# A helical minibinder against a Mycena ricin B lectin domain

The starting design is an 81-residue minibinder that lays two helices against a loop-rich face of its target, a ricin B lectin domain-containing protein from Mycena.

Target sequence, possibly one domain of the protein: MVNITTLAAAAGFMLVDFQGNVLDSSFARSVENNPVISNPINAQPTANQMWSLVPSLTSVGTFNIQSQLGSTFLSYSGAPDGPTEFAQTTIHASLPANFVVQQVSDTSFIFFEAVSNTTLTSWPIQLSASLISPPVTYEVFHGAPQQFWSVSLA

Starting binder: LAKQVYKYLIDLFLESLAEIEEIDQPEIELIFHKYLLKIRDFDLDDPEQLEKAFEIIEELEKEVEEALKEIKKREKKRRKQ

A model of the two together, with the target as the first chain:
Amino acid sequence: MVNITTLAAAAGFMLVDFQGNVLDSSFARSVENNPVISNPINAQPTANQMWSLVPSLTSVGTFNIQSQLGSTFLSYSGAPDGPTEFAQTTIHASLPANFVVQQVSDTSFIFFEAVSNTTLTSWPIQLSASLISPPVTYEVFHGAPQQFWSVSLA
Amino acid sequence: LAKQVYKYLIDLFLESLAEIEEIDQPEIELIFHKYLLKIRDFDLDDPEQLEKAFEIIEELEKEVEEALKEIKKREKKRRKQ
Repeated sequence: MVNITTLAAAAGFMLVDFQGNVLDSSFARSVENNPVISNPINAQPTANQMWSLVPSLTSVGTFNIQSQLGSTFLSYSGAPDGPTEFAQTTIHASLPANFVVQQVSDTSFIFFEAVSNTTLTSWPIQLSASLISPPVTYEVFHGAPQQFWSVSLA
Repeated sequence: LAKQVYKYLIDLFLESLAEIEEIDQPEIELIFHKYLLKIRDFDLDDPEQLEKAFEIIEELEKEVEEALKEIKKREKKRRKQ
């Protein structure tokens, strides 16, 4: 069984969306404001698809989601003022997003951005067999499958 | 027709990446995402929605061109001359 305590203790994990893709720092870039996407799991584990849950130092009861690639965090442009709806997730070195992590079942989680109360939402692109993988966005919770994530431990 | 739209987007994205080489800037990918989100729910087999999608792609193209100019300007300044 995976729970928030297990996540917080894990050395690293993948976040798996409704279509079997994972949260991914695009092109394995570790630069400021790099887009975070929904991408197929690589055949070999890579740091840009691996994350850890770190208790927030700025918002009690929330977590930062740290990338294993460099010293960067899941966030958004304009942090810490809250993302607008449909803002794209990006990585940042010094201004992480704060997340309220809600477990809804043994295998399913919702990640609420703490300022805006929007959720990590993945996107399908029905014809995207290409190099352009879909963004992961901050969107008001509506209970869509795109807003639920499972965890794959390393 | 939907295939034609995605092929154009892919070709434009690859061309944009080639222009900024290995020092690539995430701005181009972010622009593509913004416009992909605008057409995310379009039925591209509907002629009216396809026409609107191409209008949105024209906006994407202009914004990519402007971003490439700024990236190249930044790169020229970084290379001492």

On helix 1, binder Y6, F13 and L14 meet a hydrophobic target loop bearing I125, L127, L131 and I132. Helix 2 runs from target R29, which pairs with binder D24 and E29, past target P35 and Q88 to the target's F86 and W123.

All structures and outcomes here are computed predictions of the interface, not measurements. Each variant makes one edit to the incumbent, the best design so far.

## The start of helix 2

P26M replaces a binder proline that rests on target V31. Predicted binding drops, so the starting design stays. The methionine reaches target R29 as well as V31, and binder I23 also meets V31. These added contacts don't explain the loss, though a flexible side chain may suit this spot less than a compact one.

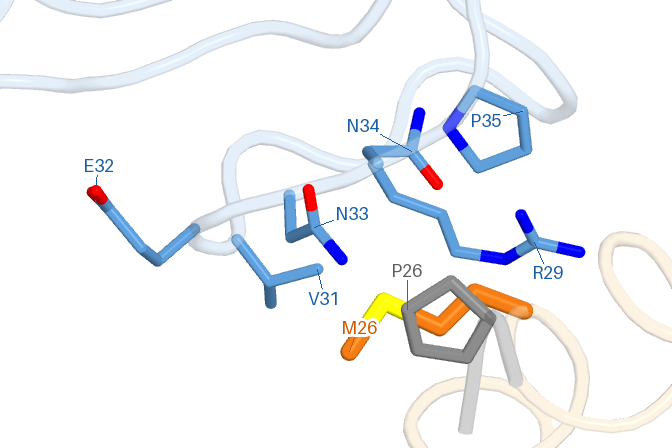
P26M near target R29, V31 and P35, with the old side chain in gray, the new one in orange and target residues in blue. Here and below, any dashes link polar atoms that lie close in one sampled model; a bond that most other predictions lack is treated as absent in the text.

E29P removes a binder glutamate that hydrogen-bonds to target S26, lies against F27 and P35, and forms a salt bridge with R29. It is likely a major setback and is discarded. The model cannot place this binder reliably. Proline lacks the carboxylate and can disrupt a helix, and either could be responsible.

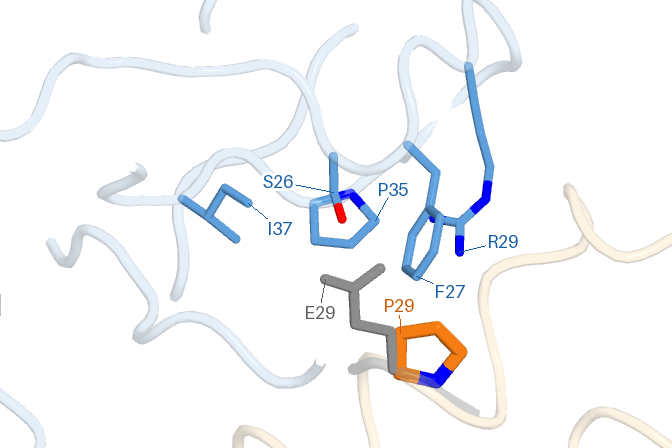
E29P overlaid on the incumbent's pose, beside target S26, F27, R29 and P35.

## Helix 1 and the hydrophobic loop

Y6F takes the hydroxyl off a binder tyrosine that contacts target I125 and L127. Modelled binding remains comparable, and Y6 stays. The phenylalanine finds no lasting contact and binder E29 leaves target F27, but binder D11 gains a hydrogen bond to the target's A129 backbone and binder L14 reaches I132. The changes may cancel out.

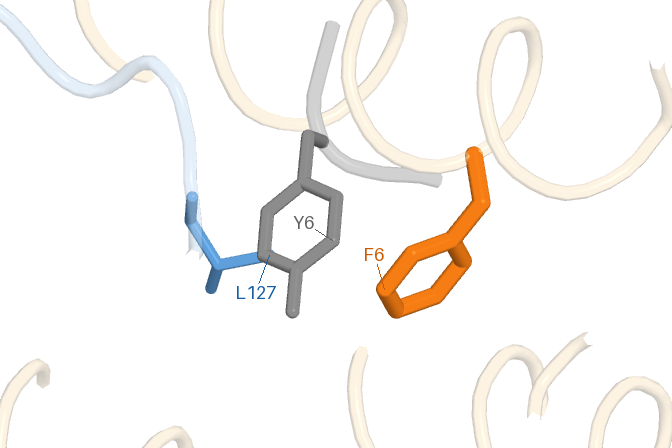
Y6F near target L127, with the old binder overlaid on the new pose.

L14R puts a charge in place of a binder leucine that touches target L131. Predicted binding improves, making this variant the incumbent. The arginine has no stable partner in this model, but binder Y6 and I10 now meet target L131, and binder L17 meets target F27. The benefit may come from how the rest of helix 1 settles.

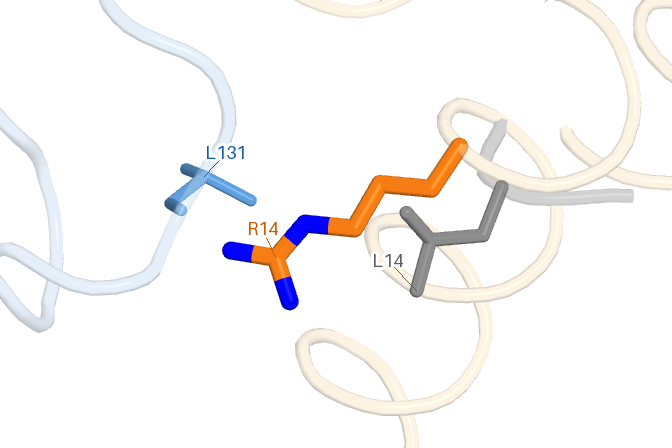
L14R beside target L131.

## Both helices, from target R29 to the hydrophobic loop

Q25E swaps amide for acid at a binder position that, in the incumbent, lies along target R29 and hydrogen-bonds to it. Binding drops, per the model, and Q25 is kept. The glutamate only grazes R29, which pairs with binder D24, while binder Y6 loses target L131 and binder F13 loses F27 and I132. A nearby opposite charge apparently does not make up for a well-placed hydrogen bond.

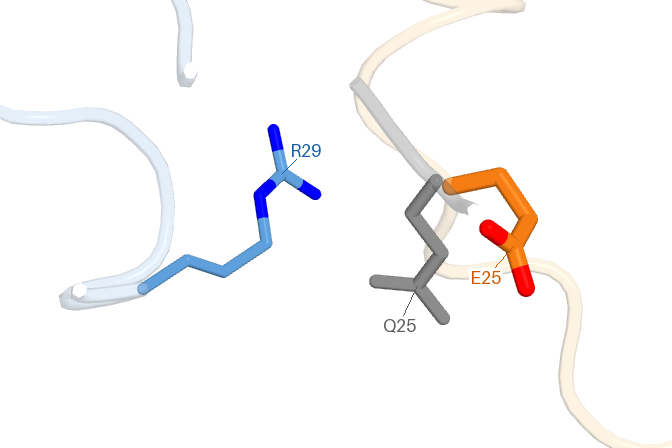
Q25E beside target R29.

F13L shrinks a binder side chain that touches target F27 and I132. It is likely a setback and is not kept. The leucine holds neither contact, the binder shifts, and helix 1 loses further packing against target L131 and F27. A short, branched side chain may fit this space poorly.

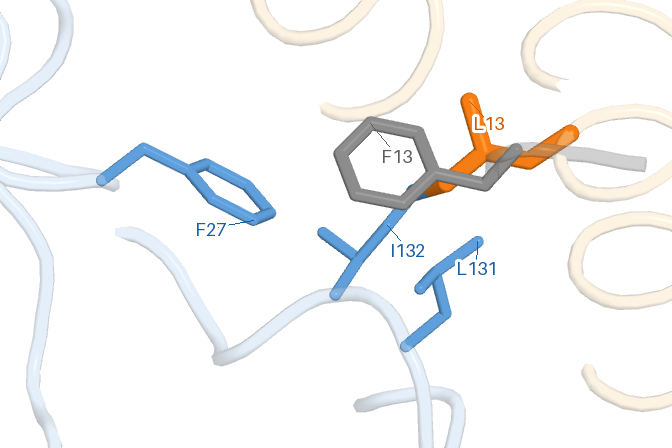
F13L with target F27, L131 and I132.

A2F adds a ring near the binder's N-terminus, where alanine has no consistent target contact. Computed binding remains comparable, so A2 stays. The ring just brushes target L127, probably burying too little surface to matter.

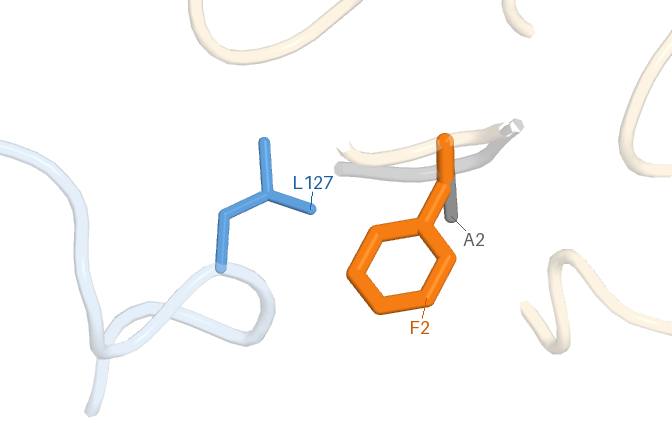
A2F near target L127.

F13M replaces the binder ring that contacts target F27 and I132 with an unbranched chain. Predicted binding improves over the incumbent, and the edit joins L14R. The methionine makes no persistent contact here, and binder Y6 loses target L131, so the contacts don't account for the gain. Perhaps methionine's flexibility accommodates the target better than either phenylalanine or leucine.

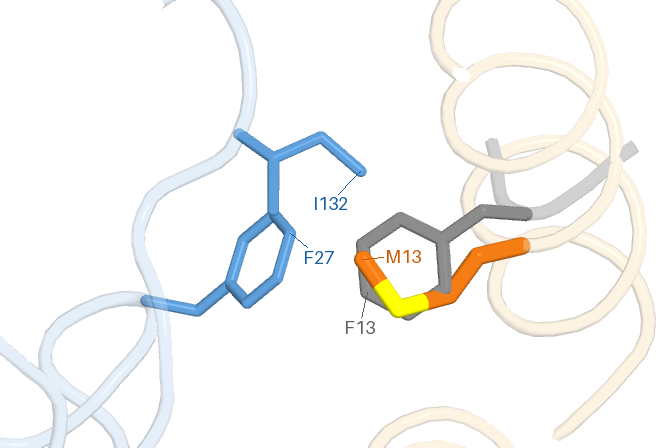
F13M with target F27 and I132.

I10G deletes a binder side chain that sits against target L131 and I132. Binding rises, per the model, and this edit is carried forward too. Glycine hardly reaches either residue, but binder M13 now contacts target F27 and I132, and binder F32 contacts I132. Glycine usually costs helix stability, so the likely compensation is room for the surrounding side chains to pack.

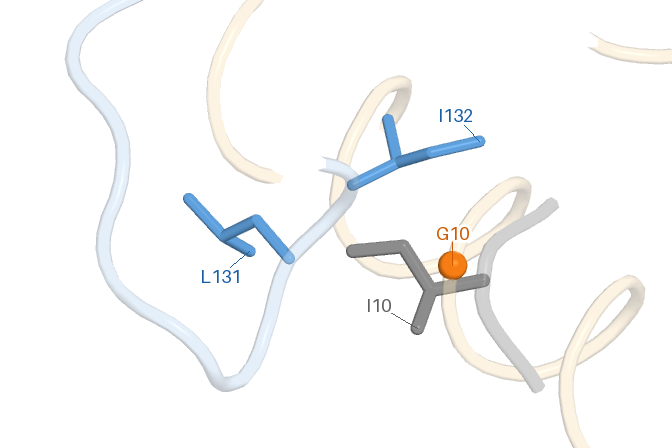
I10G facing target L131 and I132.

## Around target F27

L17R changes a binder leucine that leans on target F27. It is likely a large setback, and L17 stays. The arginine still touches F27 but sits close to target R29, suggesting charge repulsion. Binder M13 loses target F27, Y6 loses I132 and E22 loses R29. New hydrogen bonds from binder I23 and H33 do not appear to compensate.

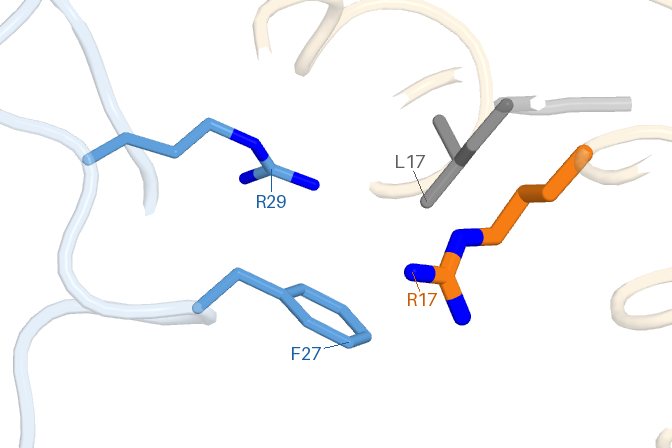
L17R beside target F27 and R29.

R14Y replaces a binder arginine that, in the current incumbent, hydrogen-bonds to the target backbone at S130 and L131. Modelled binding deteriorates, so R14 remains. The tyrosine lies against target F27 instead, and helix 2 loses contacts with target R29, P35 and Q88. Arginine has now outranked both leucine and tyrosine, plausibly because a long hydrogen-bond donor suits the loop's exposed backbone.

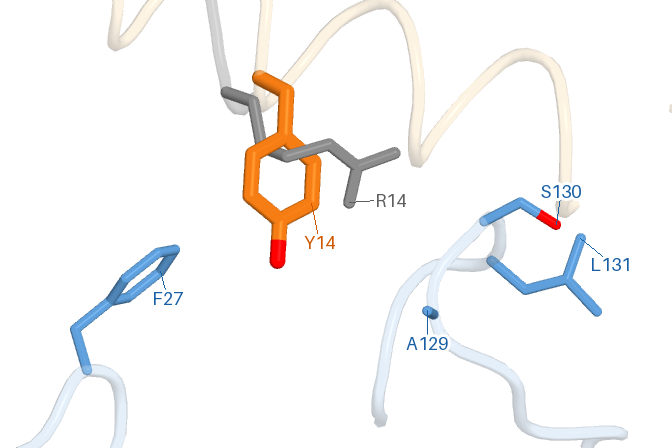
R14Y with target F27, S130 and L131.

E29W puts a bulky ring where the binder's glutamate engages target S26, F27, R29 and P35. Predicted binding falls far below the incumbent's, and the edit is dropped. The binder adopts a different pose, with the tryptophan against target P124, H142 and Q146 and hydrogen-bonded to H142. The glutamate's polar contacts probably help define where the binder docks.

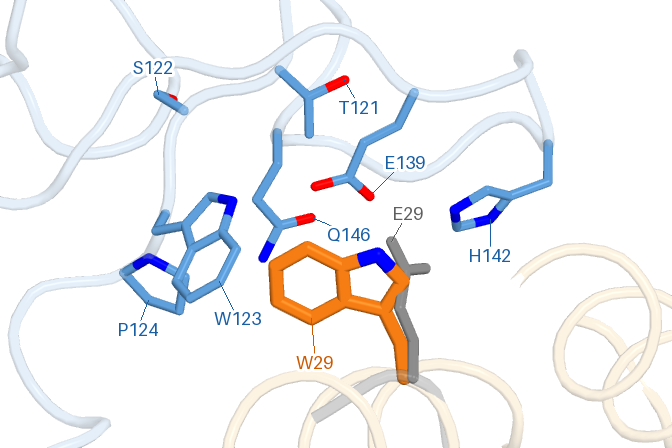
E29W near target P124, H142 and Q146, with the old binder overlaid on the new pose.

## The aromatic patch and the binder's N-terminus

L37F enlarges a binder leucine that contacts target F86 and W123. Binding holds steady, per the model, and L37 stays. The phenylalanine keeps both partners, while binder L36 loses W123 and binder L30 loses target T90 and its backbone hydrogen bond to Q88. The extra bulk seems to offer no net benefit.

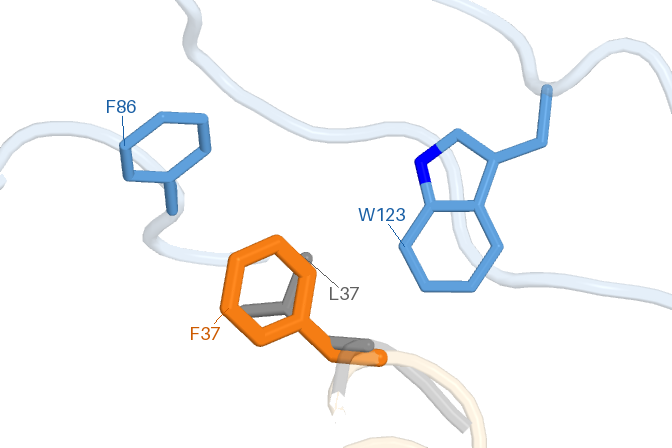
L37F against target F86 and W123.

L37Y puts a hydroxyl-bearing ring in place of the same leucine against target F86 and W123. It is likely a wash and is not adopted. The tyrosine touches both rings without adding a hydrogen bond to the target, and binder L30 loses the same two contacts. This patch appears to accept several large hydrophobic shapes.

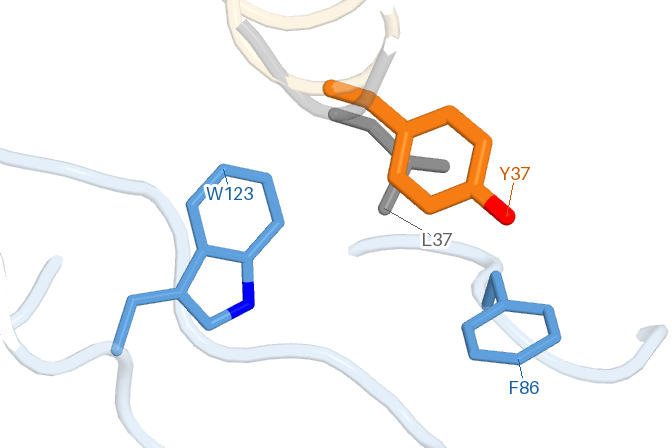
L37Y against target F86 and W123.

K3V shortens a binder lysine that rests on target L131. Expected binding remains comparable, leaving the incumbent unchanged. Valine only skims L131, which suggests that this peripheral contact contributes little.

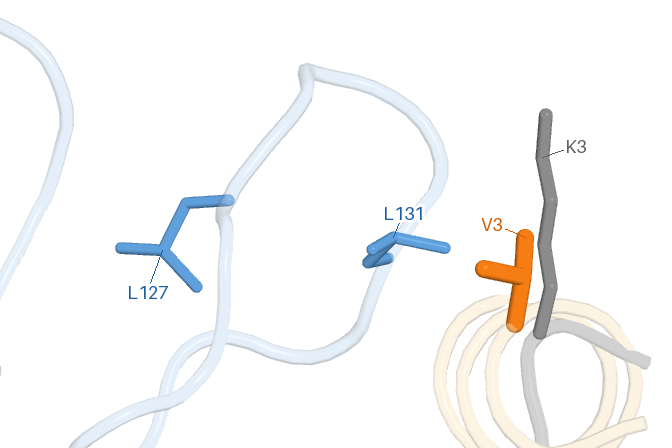
K3V near target L127 and L131.

## Helix 2 beside target R29 and P35

E29R reverses the charge of the binder glutamate that bonds to target S26 and R29 and touches F27 and P35. Predicted binding deteriorates sharply against the incumbent, so E29 stays. No dependable pose emerges. Repulsion from target R29 is plausible, but all three replacements share the loss of the carboxylate, which is the simplest explanation.

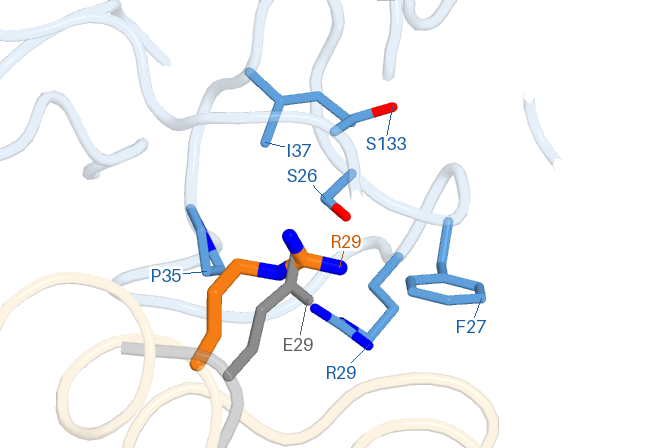
Binder E29R overlaid on the incumbent's pose, near target S26, F27, R29 and P35.

P26I replaces the binder proline, which by now contacts target R29, V31, N34 and P35. Binding holds steady, per the model, and P26 is retained. Isoleucine keeps those partners and adds target N33, but binder Q25 loses its packing against R29, and binder L30 loses T90 and its hydrogen bond to Q88. The trade looks even, and isoleucine may fit better than methionine because it is more compact.

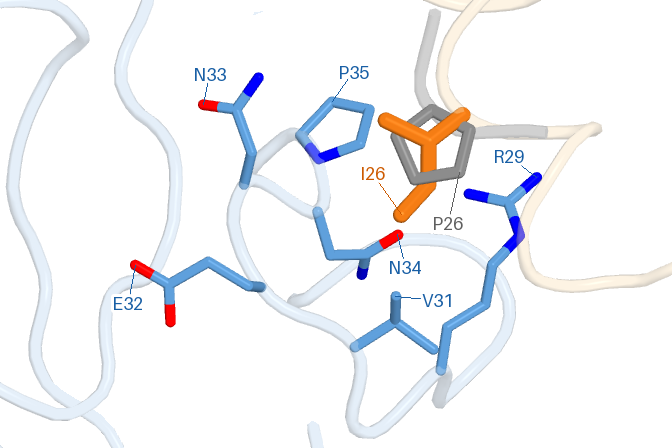
P26I among target R29, V31, N33, N34 and P35.

## What this target wants from a binder

The best design of the series carries I10G, F13M and L14R. Its predicted binding is far better than the starting design's, and its interface is modelled with confidence.

Final binder: LAKQVYKYLGDLMRESLAEIEEIDQPEIELIFHKYLLKIRDFDLDDPEQLEKAFEIIEELEKEVEEALKEIKKREKKRRKQ

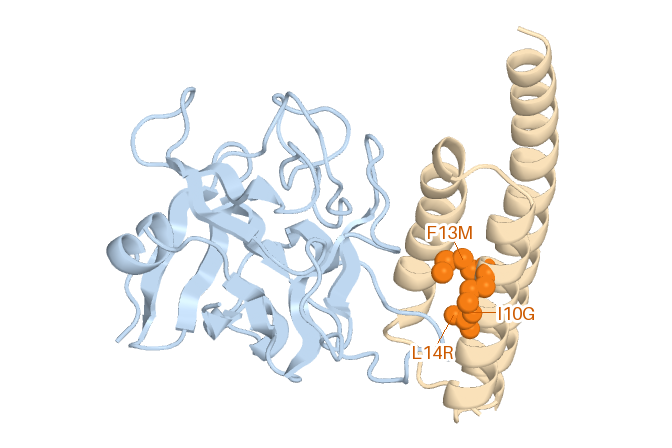
The final complex, with the target in pale blue, the binder in pale orange and the side chains that differ from the start as orange spheres.

On helix 2, the predictions most strongly favor glutamate at binder position 29, bonded to target S26 and R29. They prefer glutamine to glutamate at 25, and proline or isoleucine to methionine at 26. Leucine, phenylalanine and tyrosine serve about equally at 37, against target F86 and W123. Binder L30 and H33 hydrogen-bond to target Q88, and binder R40 pairs with target E139, though no variant tests these positions.

On helix 1, the predictions favor glycine over isoleucine at 10, flexible methionine at 13 against target F27 and I132, arginine at 14 within reach of the loop backbone, and leucine at 17 against F27. The edits tried at 2, 3 and 6 make little difference.

For predicted binding, the main things to avoid are losing the carboxylate at binder position 29 and placing a positive charge at 17, next to target R29. Leucine at 13 and tyrosine at 14 carry smaller but clear costs.